# A nanobody against a Helicobacter nucleotidyltransferase family protein

The target was a nucleotidyltransferase family protein from Helicobacter.

Target sequence: MRSELYLAYQKTTKGREMTTEQNNILSYLAVLKPELEKVGVTKLGLFGSYAKGNTHHNSDIDIVYEIDFDRFKNTIGGGFKYLVFFDKLQQQIQQQFNTDVDLCDASSMPLDKKETLLQGAIYV

Starting nanobody, numbered sequentially along the chain: QVQLQESGGGLVQPGGSLRLSCAASGYTLGTYGMNWVRQAPGEGREWVSGIDTDNGSTYYADSVKGRFTIARDNVKNTLYLLMDSLKSDDTAVYYCARVSLDLVTYDLRPYWGQGTQVTVSS

Here is the predicted structure of the unmutated complex.
Amino acid sequence: MRSELYLAYQKTTKGREMTTEQNNILSYLAVLKPELEKVGVTKLGLFGSYAKGNTHHNSDIDIVYEIDFDRFKNTIGGGFKYLVFFDKLQQQIQQQFNTDVDLCDASSMPLDKKETLLQGAIYV
Amino acid sequence: QVQLQESGGGLVQPGGSLRLSCAASGYTLGTYGMNWVRQAPGEGREWVSGIDTDNGSTYYADSVKGRFTIARDNVKNTLYLLMDSLKSDDTAVYYCARVSLDLVTYDLRPYWGQGTQVTVSS
């Protein structure tokens, strides 16, 4: 009897049991992604404490991306423009959520390092 | 100026169907990727579905895959979400959304509609 009632209760919750904060961040990233793809962003996701749901009062929002640098160079530009673009992106996400944001470029990250450092990442 | 206006929400029984519309003005829909996002009471905003610009590729959250269909009508400049086999868990306000990127300032500007309420109850 308890297992059937418990299973019925579980069906009324989200399958992943994500927090309100996670959903707000992930939906925002999903909405940004089509425009970021035009300039070469090929992956975009949430990792770290926010992806795991283990945030504390001063936790940073950790965002990972990968980029096709040839496309980025052909649309925005290379060199210093890369730094300015992603600094601006970081500031805009920080303003959106009123929380510090850390952007991680994983484009050249080895697979074994991705599996350890980006464990639990949620990609949009 | 860019404006998005959702409509087509309402009260339906479980197993029912609805078609949501998002009328766009101030731009041509095919120019930007478009998304549906929903927010249930006491929940965060949950991404539901998206459609890419030129190739029209469609994407769905696992929770709606096989039941919902996103579609674009470029003649009417309208985005649709066709919802079948509706469940109580689908009760939410549904928003259409897009973002523009300014290639000079690098500003990313999200545009949201006012939302349309979908209520699925027996």

All structures and binding effects described here were computed, and none was measured.

## CDR3 and the target's helices

The first variant put asparagine in place of the binder's Asp107, and predicted binding fell far below that of the starting design. This CDR3 aspartate had formed a salt bridge with the target's Lys88, whereas the variant could not be placed reliably on the target. Asparagine keeps the shape but drops the charge, which may have mattered to the contact or to the loop's own conformation.

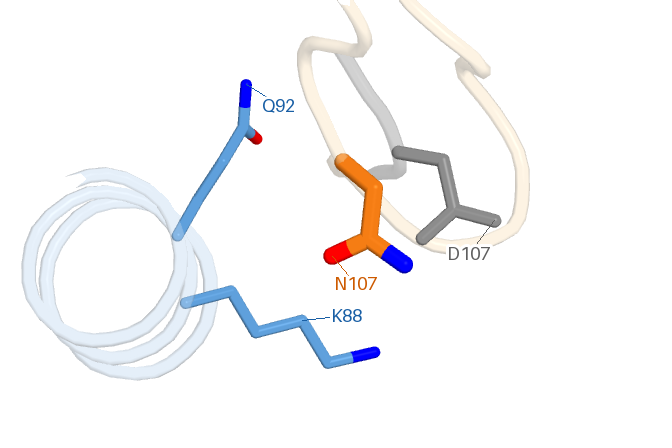
Asparagine in place of Asp107, with the old side chain gray, the new one orange, and the target's Lys88 and Gln92 blue. Only one of the repeated predictions is pictured each time, with dashes for its possible hydrogen bonds; the text goes by what most predictions agree on, which may be fewer bonds.

Phenylalanine in place of Val99, set against the starting design, was far weaker in the prediction. The CDR3 valine had rested against the target's Val31, Leu32 and Glu35, and no dependable binding geometry emerged after the edit. Both side chains are hydrophobic, so the ring's bulk was the likelier problem.

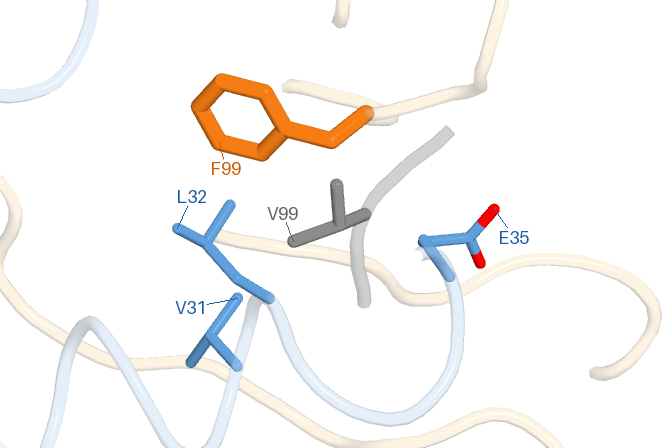
Phenylalanine in place of Val99, beside the target's Val31, Leu32 and Glu35.

Next to the starting design, the variant with tyrosine in place of Leu108 was predicted to bind far worse. Leucine had nestled against the target's Leu32 and Leu36 while its backbone hydrogen-bonded to Gln92. The variant's position was uncertain, but a rigid, hydroxyl-tipped ring plausibly fitted this aliphatic patch poorly.

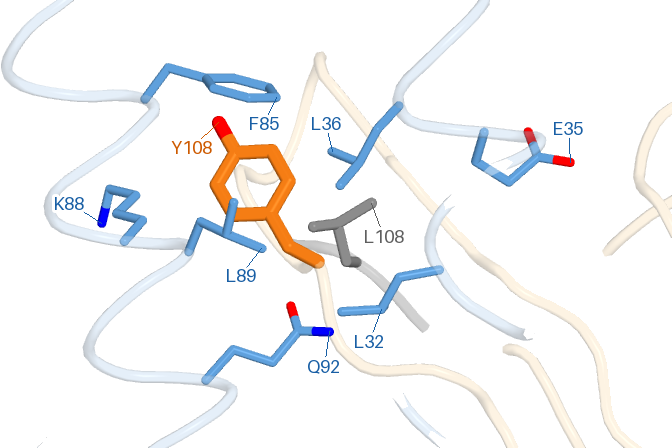
Tyrosine in place of Leu108, among target residues including Leu32, Leu36 and Gln92.

When histidine was put in place of Leu108 instead, the modelled binding was again far worse, with no well-defined complex. Both replacements were flat and more polar than leucine, suggesting that the target's leucines favored a branched, nonpolar partner. The starting design remained the best design so far.

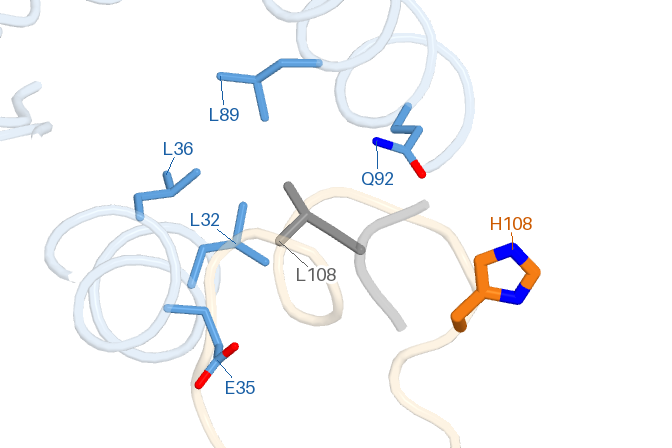
Histidine in place of Leu108, laid onto the earlier pose near the target's Leu32, Leu36 and Gln92.

For serine in place of Thr105, the prediction was improved binding. Threonine had only grazed the target's Lys88, while serine made a backbone hydrogen bond to it. Removing the branching methyl group may have let CDR3 settle differently, since contacts changed well beyond the edit.

The binder's Asp52 gained a salt bridge to the target's Lys38, and its Leu108 and Arg109 came against the target's Glu35 and Gln92, respectively. In exchange, the binder's Thr31 lost a backbone hydrogen bond to Lys38, and its Tyr32 and Ala97 drew away from the target's Glu35 and Val31. Ser105 was carried forward.

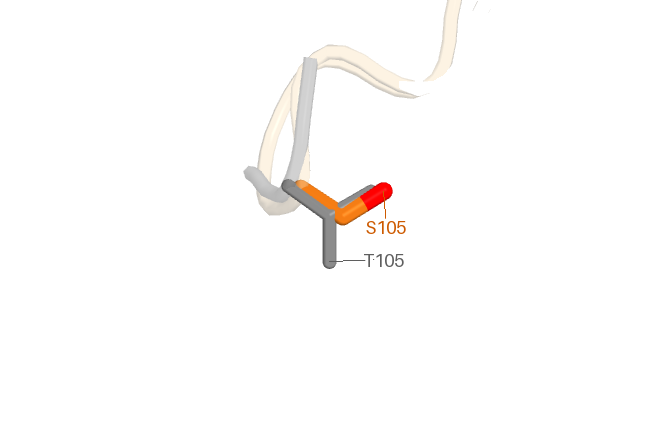
Serine in place of Thr105, with no target residue near enough to be drawn.

The next variant put histidine in place of Leu101, which greatly hurt predicted binding relative to the best design so far. This CDR3 leucine had lain against the target's Val39 and Phe85, with a backbone hydrogen bond to Glu35. No trustworthy arrangement was found with histidine, whose polar ring was probably costly to bury against those nonpolar residues.

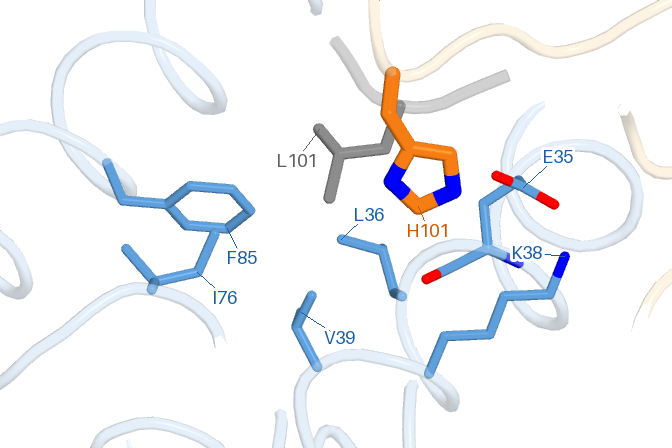
Histidine in place of Leu101, laid onto the earlier pose near the target's Glu35, Val39 and Phe85.

## The loops around the target's Glu35 and Lys38

Glutamate in place of Gly33, compared with the best design so far, gave far weaker computed binding. The CDR1 glycine had made a backbone hydrogen bond to the target's Glu35, and the variant had no settled position on the target. A long acidic side chain here may have both crowded the helix and repelled Glu35.

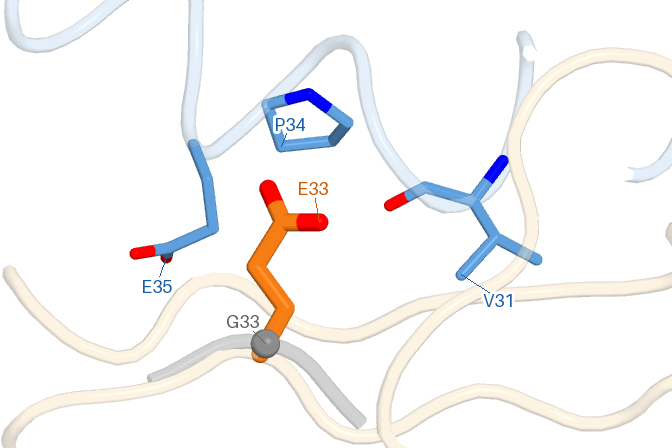
Glutamate in place of Gly33, laid onto the earlier pose near the target's Val31, Pro34 and Glu35.

Beside the best design so far, the variant with asparagine in place of Asp52 was expected to bind about equally well. The salt bridge from this CDR2 residue to the target's Lys38 dwindled to a glancing contact. That pairing apparently added little, as is common when water competes for charged groups. Asp52 was retained.

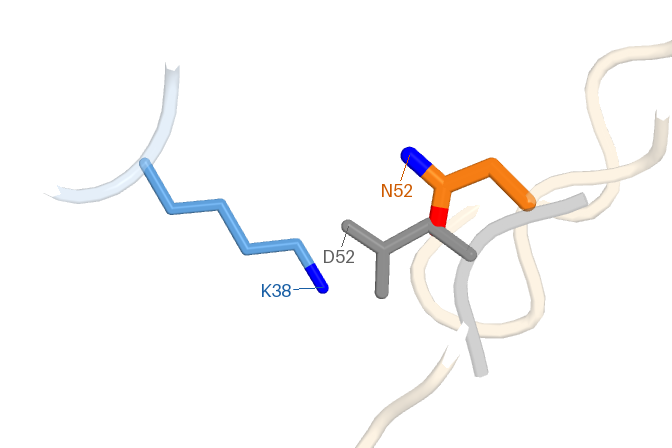
Asparagine in place of Asp52, beside the target's Lys38.

With aspartate in place of Asn55, also in CDR2, the binder was predicted to hold the target about as well as before. Neither residue kept a consistent contact with the target, so the added charge presumably had no partner. The edit was not kept.

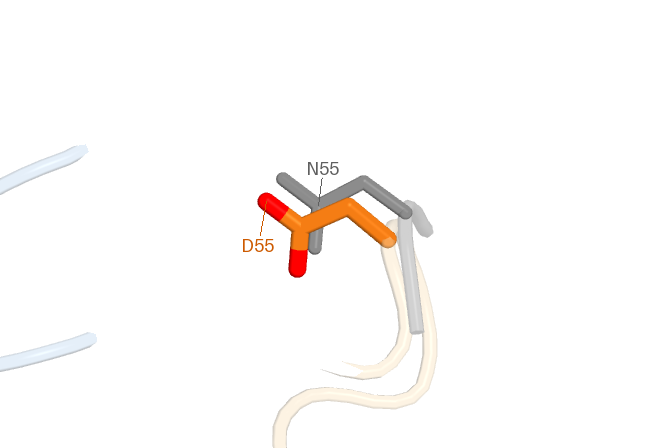
Aspartate in place of Asn55, with no target residue within drawing range.

For lysine in place of Leu101, the computed verdict was greatly weakened binding. Leucine's contacts with the target's Val39 and Phe85 gave way to an ill-defined complex. Although the target's acidic Glu35 lay nearby, the lysine and histidine variants together suggested that this position needed a nonpolar side chain.

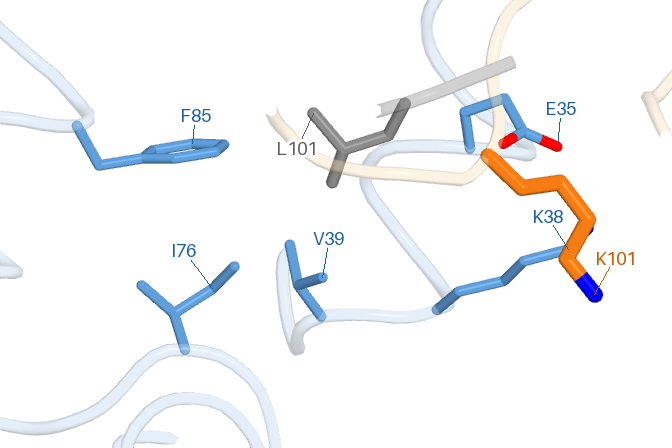
Lysine in place of Leu101, laid onto the earlier pose near the target's Glu35, Lys38, Val39 and Phe85.

Another variant put serine in place of Gly33, and it helped predicted binding. Serine kept the backbone hydrogen bond to the target's Glu35, added a side-chain hydrogen bond to it, and fitted against Pro34. The binder's Leu101 meanwhile lost its backbone bond to Glu35.

Unlike glutamate, serine is small and can donate a hydrogen bond to a carboxylate, which probably explained their opposite effects here. Ser33 joined Ser105 in the best design so far.

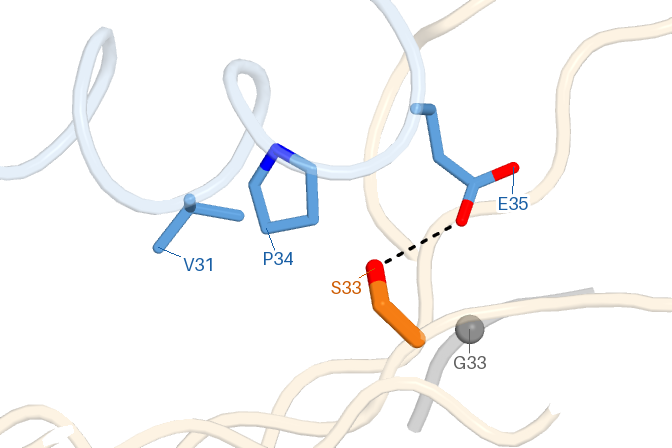
Serine in place of Gly33, beside the target's Val31, Pro34 and Glu35.

## The helix face around the target's Val31

Methionine in place of Ala97, weighed against that updated design, was far weaker in the model. The alanine, at the base of CDR3, had only brushed the target's Val31. Methionine yielded no reliable complex, perhaps because the space there was too small for a long side chain.

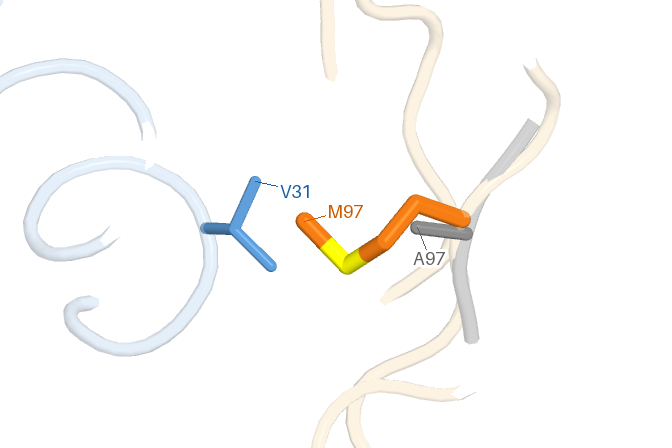
Methionine in place of Ala97, laid onto the earlier pose near the target's Val31.

Next to the best design so far, a variant with phenylalanine in place of Val99, now alongside both serines, was predicted to bind worse. Valine had contacted the target's Val31 and Glu35, whereas the ring lay against Tyr28, Val31 and Leu32.

The binder's Ser33 lost its hydrogen bonds to Glu35, and its Asp52 lost the salt bridge to Lys38. The binder's Thr31 and Leu101 regained backbone bonds to Lys38 and Glu35, respectively, and Leu101 also pressed against Glu35. The ring seemed to find room only at the expense of its neighbors' polar contacts.

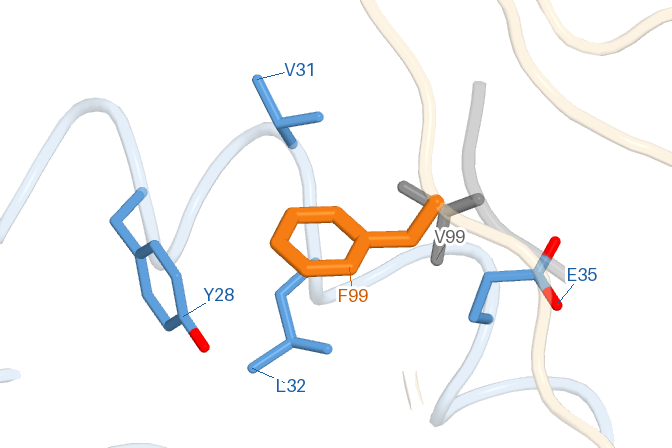
Phenylalanine in place of Val99, beside the target's Tyr28, Val31, Leu32 and Glu35.

When phenylalanine was put in place of the binder's Asn35, predicted binding was far worse. This CDR1 asparagine had sat against the target's Val31. The ring kept that contact and also reached Pro34, but the binder shifted on the target, suggesting that the extra bulk disturbed the wider fit.

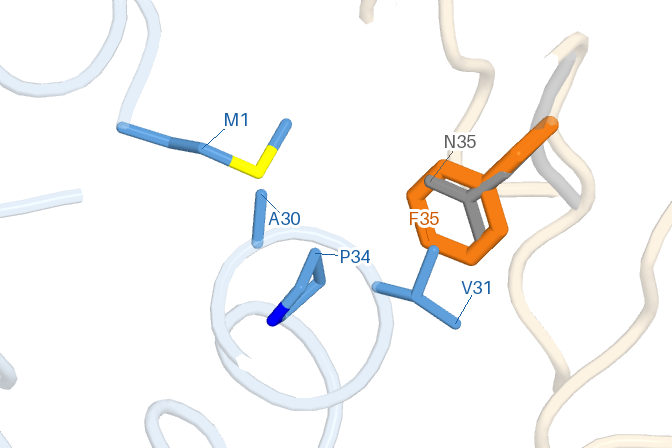
Phenylalanine in place of Asn35, near the target's Ala30, Val31 and Pro34.

## CDR3 between the target's Glu35 and Gln92

For alanine in place of Ser100, the prediction was essentially unchanged binding. Both residues merely skimmed the target's Glu35, so the hydroxyl appeared to contribute little. Ser100 stayed.

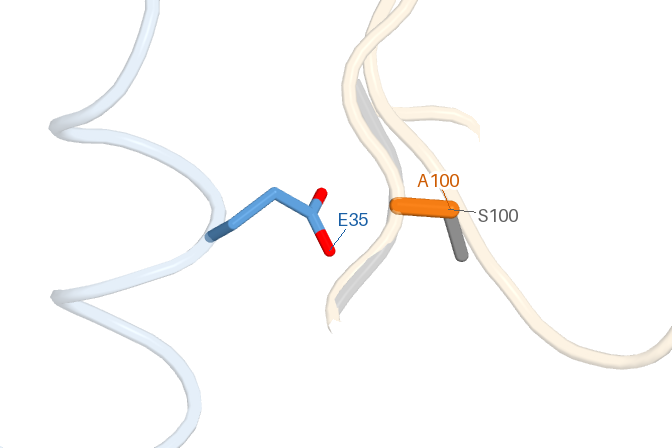
Alanine in place of Ser100, beside the target's Glu35.

A further variant put tyrosine in place of Pro110, which severely hurt modelled binding. Proline had fitted against the target's Tyr28, Val31 and Leu32, and tyrosine kept only Tyr28 and Val31. The binder's Leu108 lost its packing against the target's Glu35 and Leu36, and framework Arg45 lost a backbone hydrogen bond to the target's Ser27.

New hydrogen bonds from the binder's Thr31, Trp47 and Leu101 to the target's Lys38, Ser27 and Glu35, respectively, did not compensate. The compact, rigid proline may have held Leu108 in position as well as making contacts of its own.

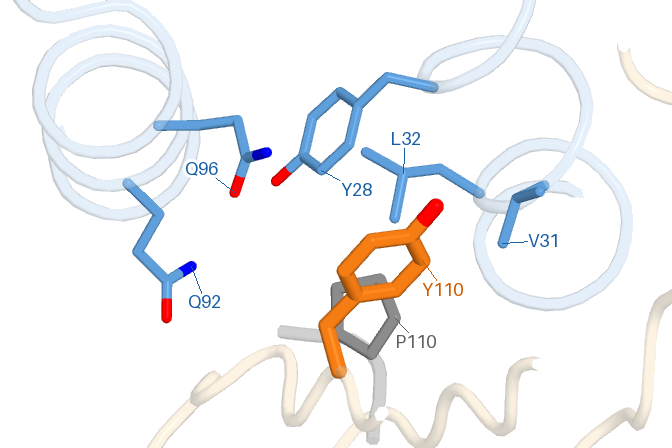
Tyrosine in place of Pro110, near the target's Tyr28, Val31, Leu32 and Gln92.

Leucine in place of Asp107, set against the best design so far, gave far weaker predicted binding and no dependable geometry. By then the aspartate made only a faint contact with the target's Gln92, so its contacts did not explain the loss. Since asparagine had also fared badly, aspartate may have supported the loop's shape or its general attraction to the target.

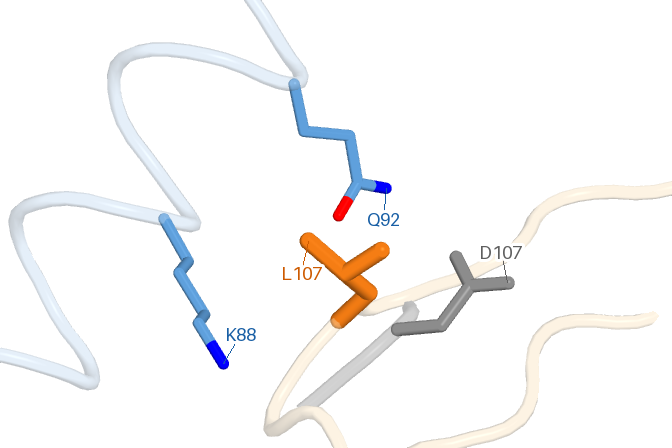
Leucine in place of Asp107, near the target's Lys88 and Gln92.

## The interface as a whole

The best design overall carried serine in place of both Gly33 and Thr105. It was predicted to bind far better than the starting design, and its interface was modelled with confidence.

Final sequence: QVQLQESGGGLVQPGGSLRLSCAASGYTLGTYSMNWVRQAPGEGREWVSGIDTDNGSTYYADSVKGRFTIARDNVKNTLYLLMDSLKSDDTAVYYCARVSLDLVSYDLRPYWGQGTQVTVSS

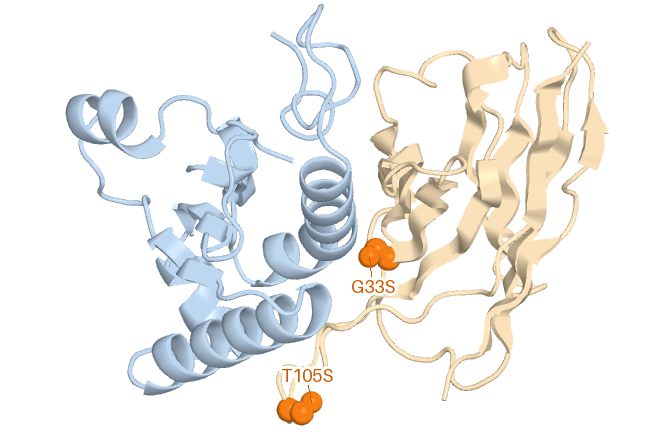
The whole final complex, with the target pale blue, the binder pale orange, and the Ser33 and Ser105 side chains as orange spheres.

The predictions favored a closely fitted, nonpolar CDR3 surface against the target's helices. The binder's Val99 and Pro110 covered the area around the target's Val31, its Leu108 met Leu32 and Leu36, and its Leu101 met Phe85. The binder's Tyr106 lay across the target's Ile76, Val84, Phe85 and Lys88. That tyrosine was never varied, nor were the binder's Arg45, Trp47, Asp54 and Arg109, which also made contacts.

Among the binder's polar positions, the predictions favored a small hydrogen-bond donor at 33 facing the target's Glu35, serine over threonine at 105, and aspartate at 107. They were indifferent to the conservative edits at 52, 55 and 100. They disfavored the bulkier residues tried at 35, 97, 99 and 110, polar rings or charge at 101, polar rings at 108, and glutamate at 33.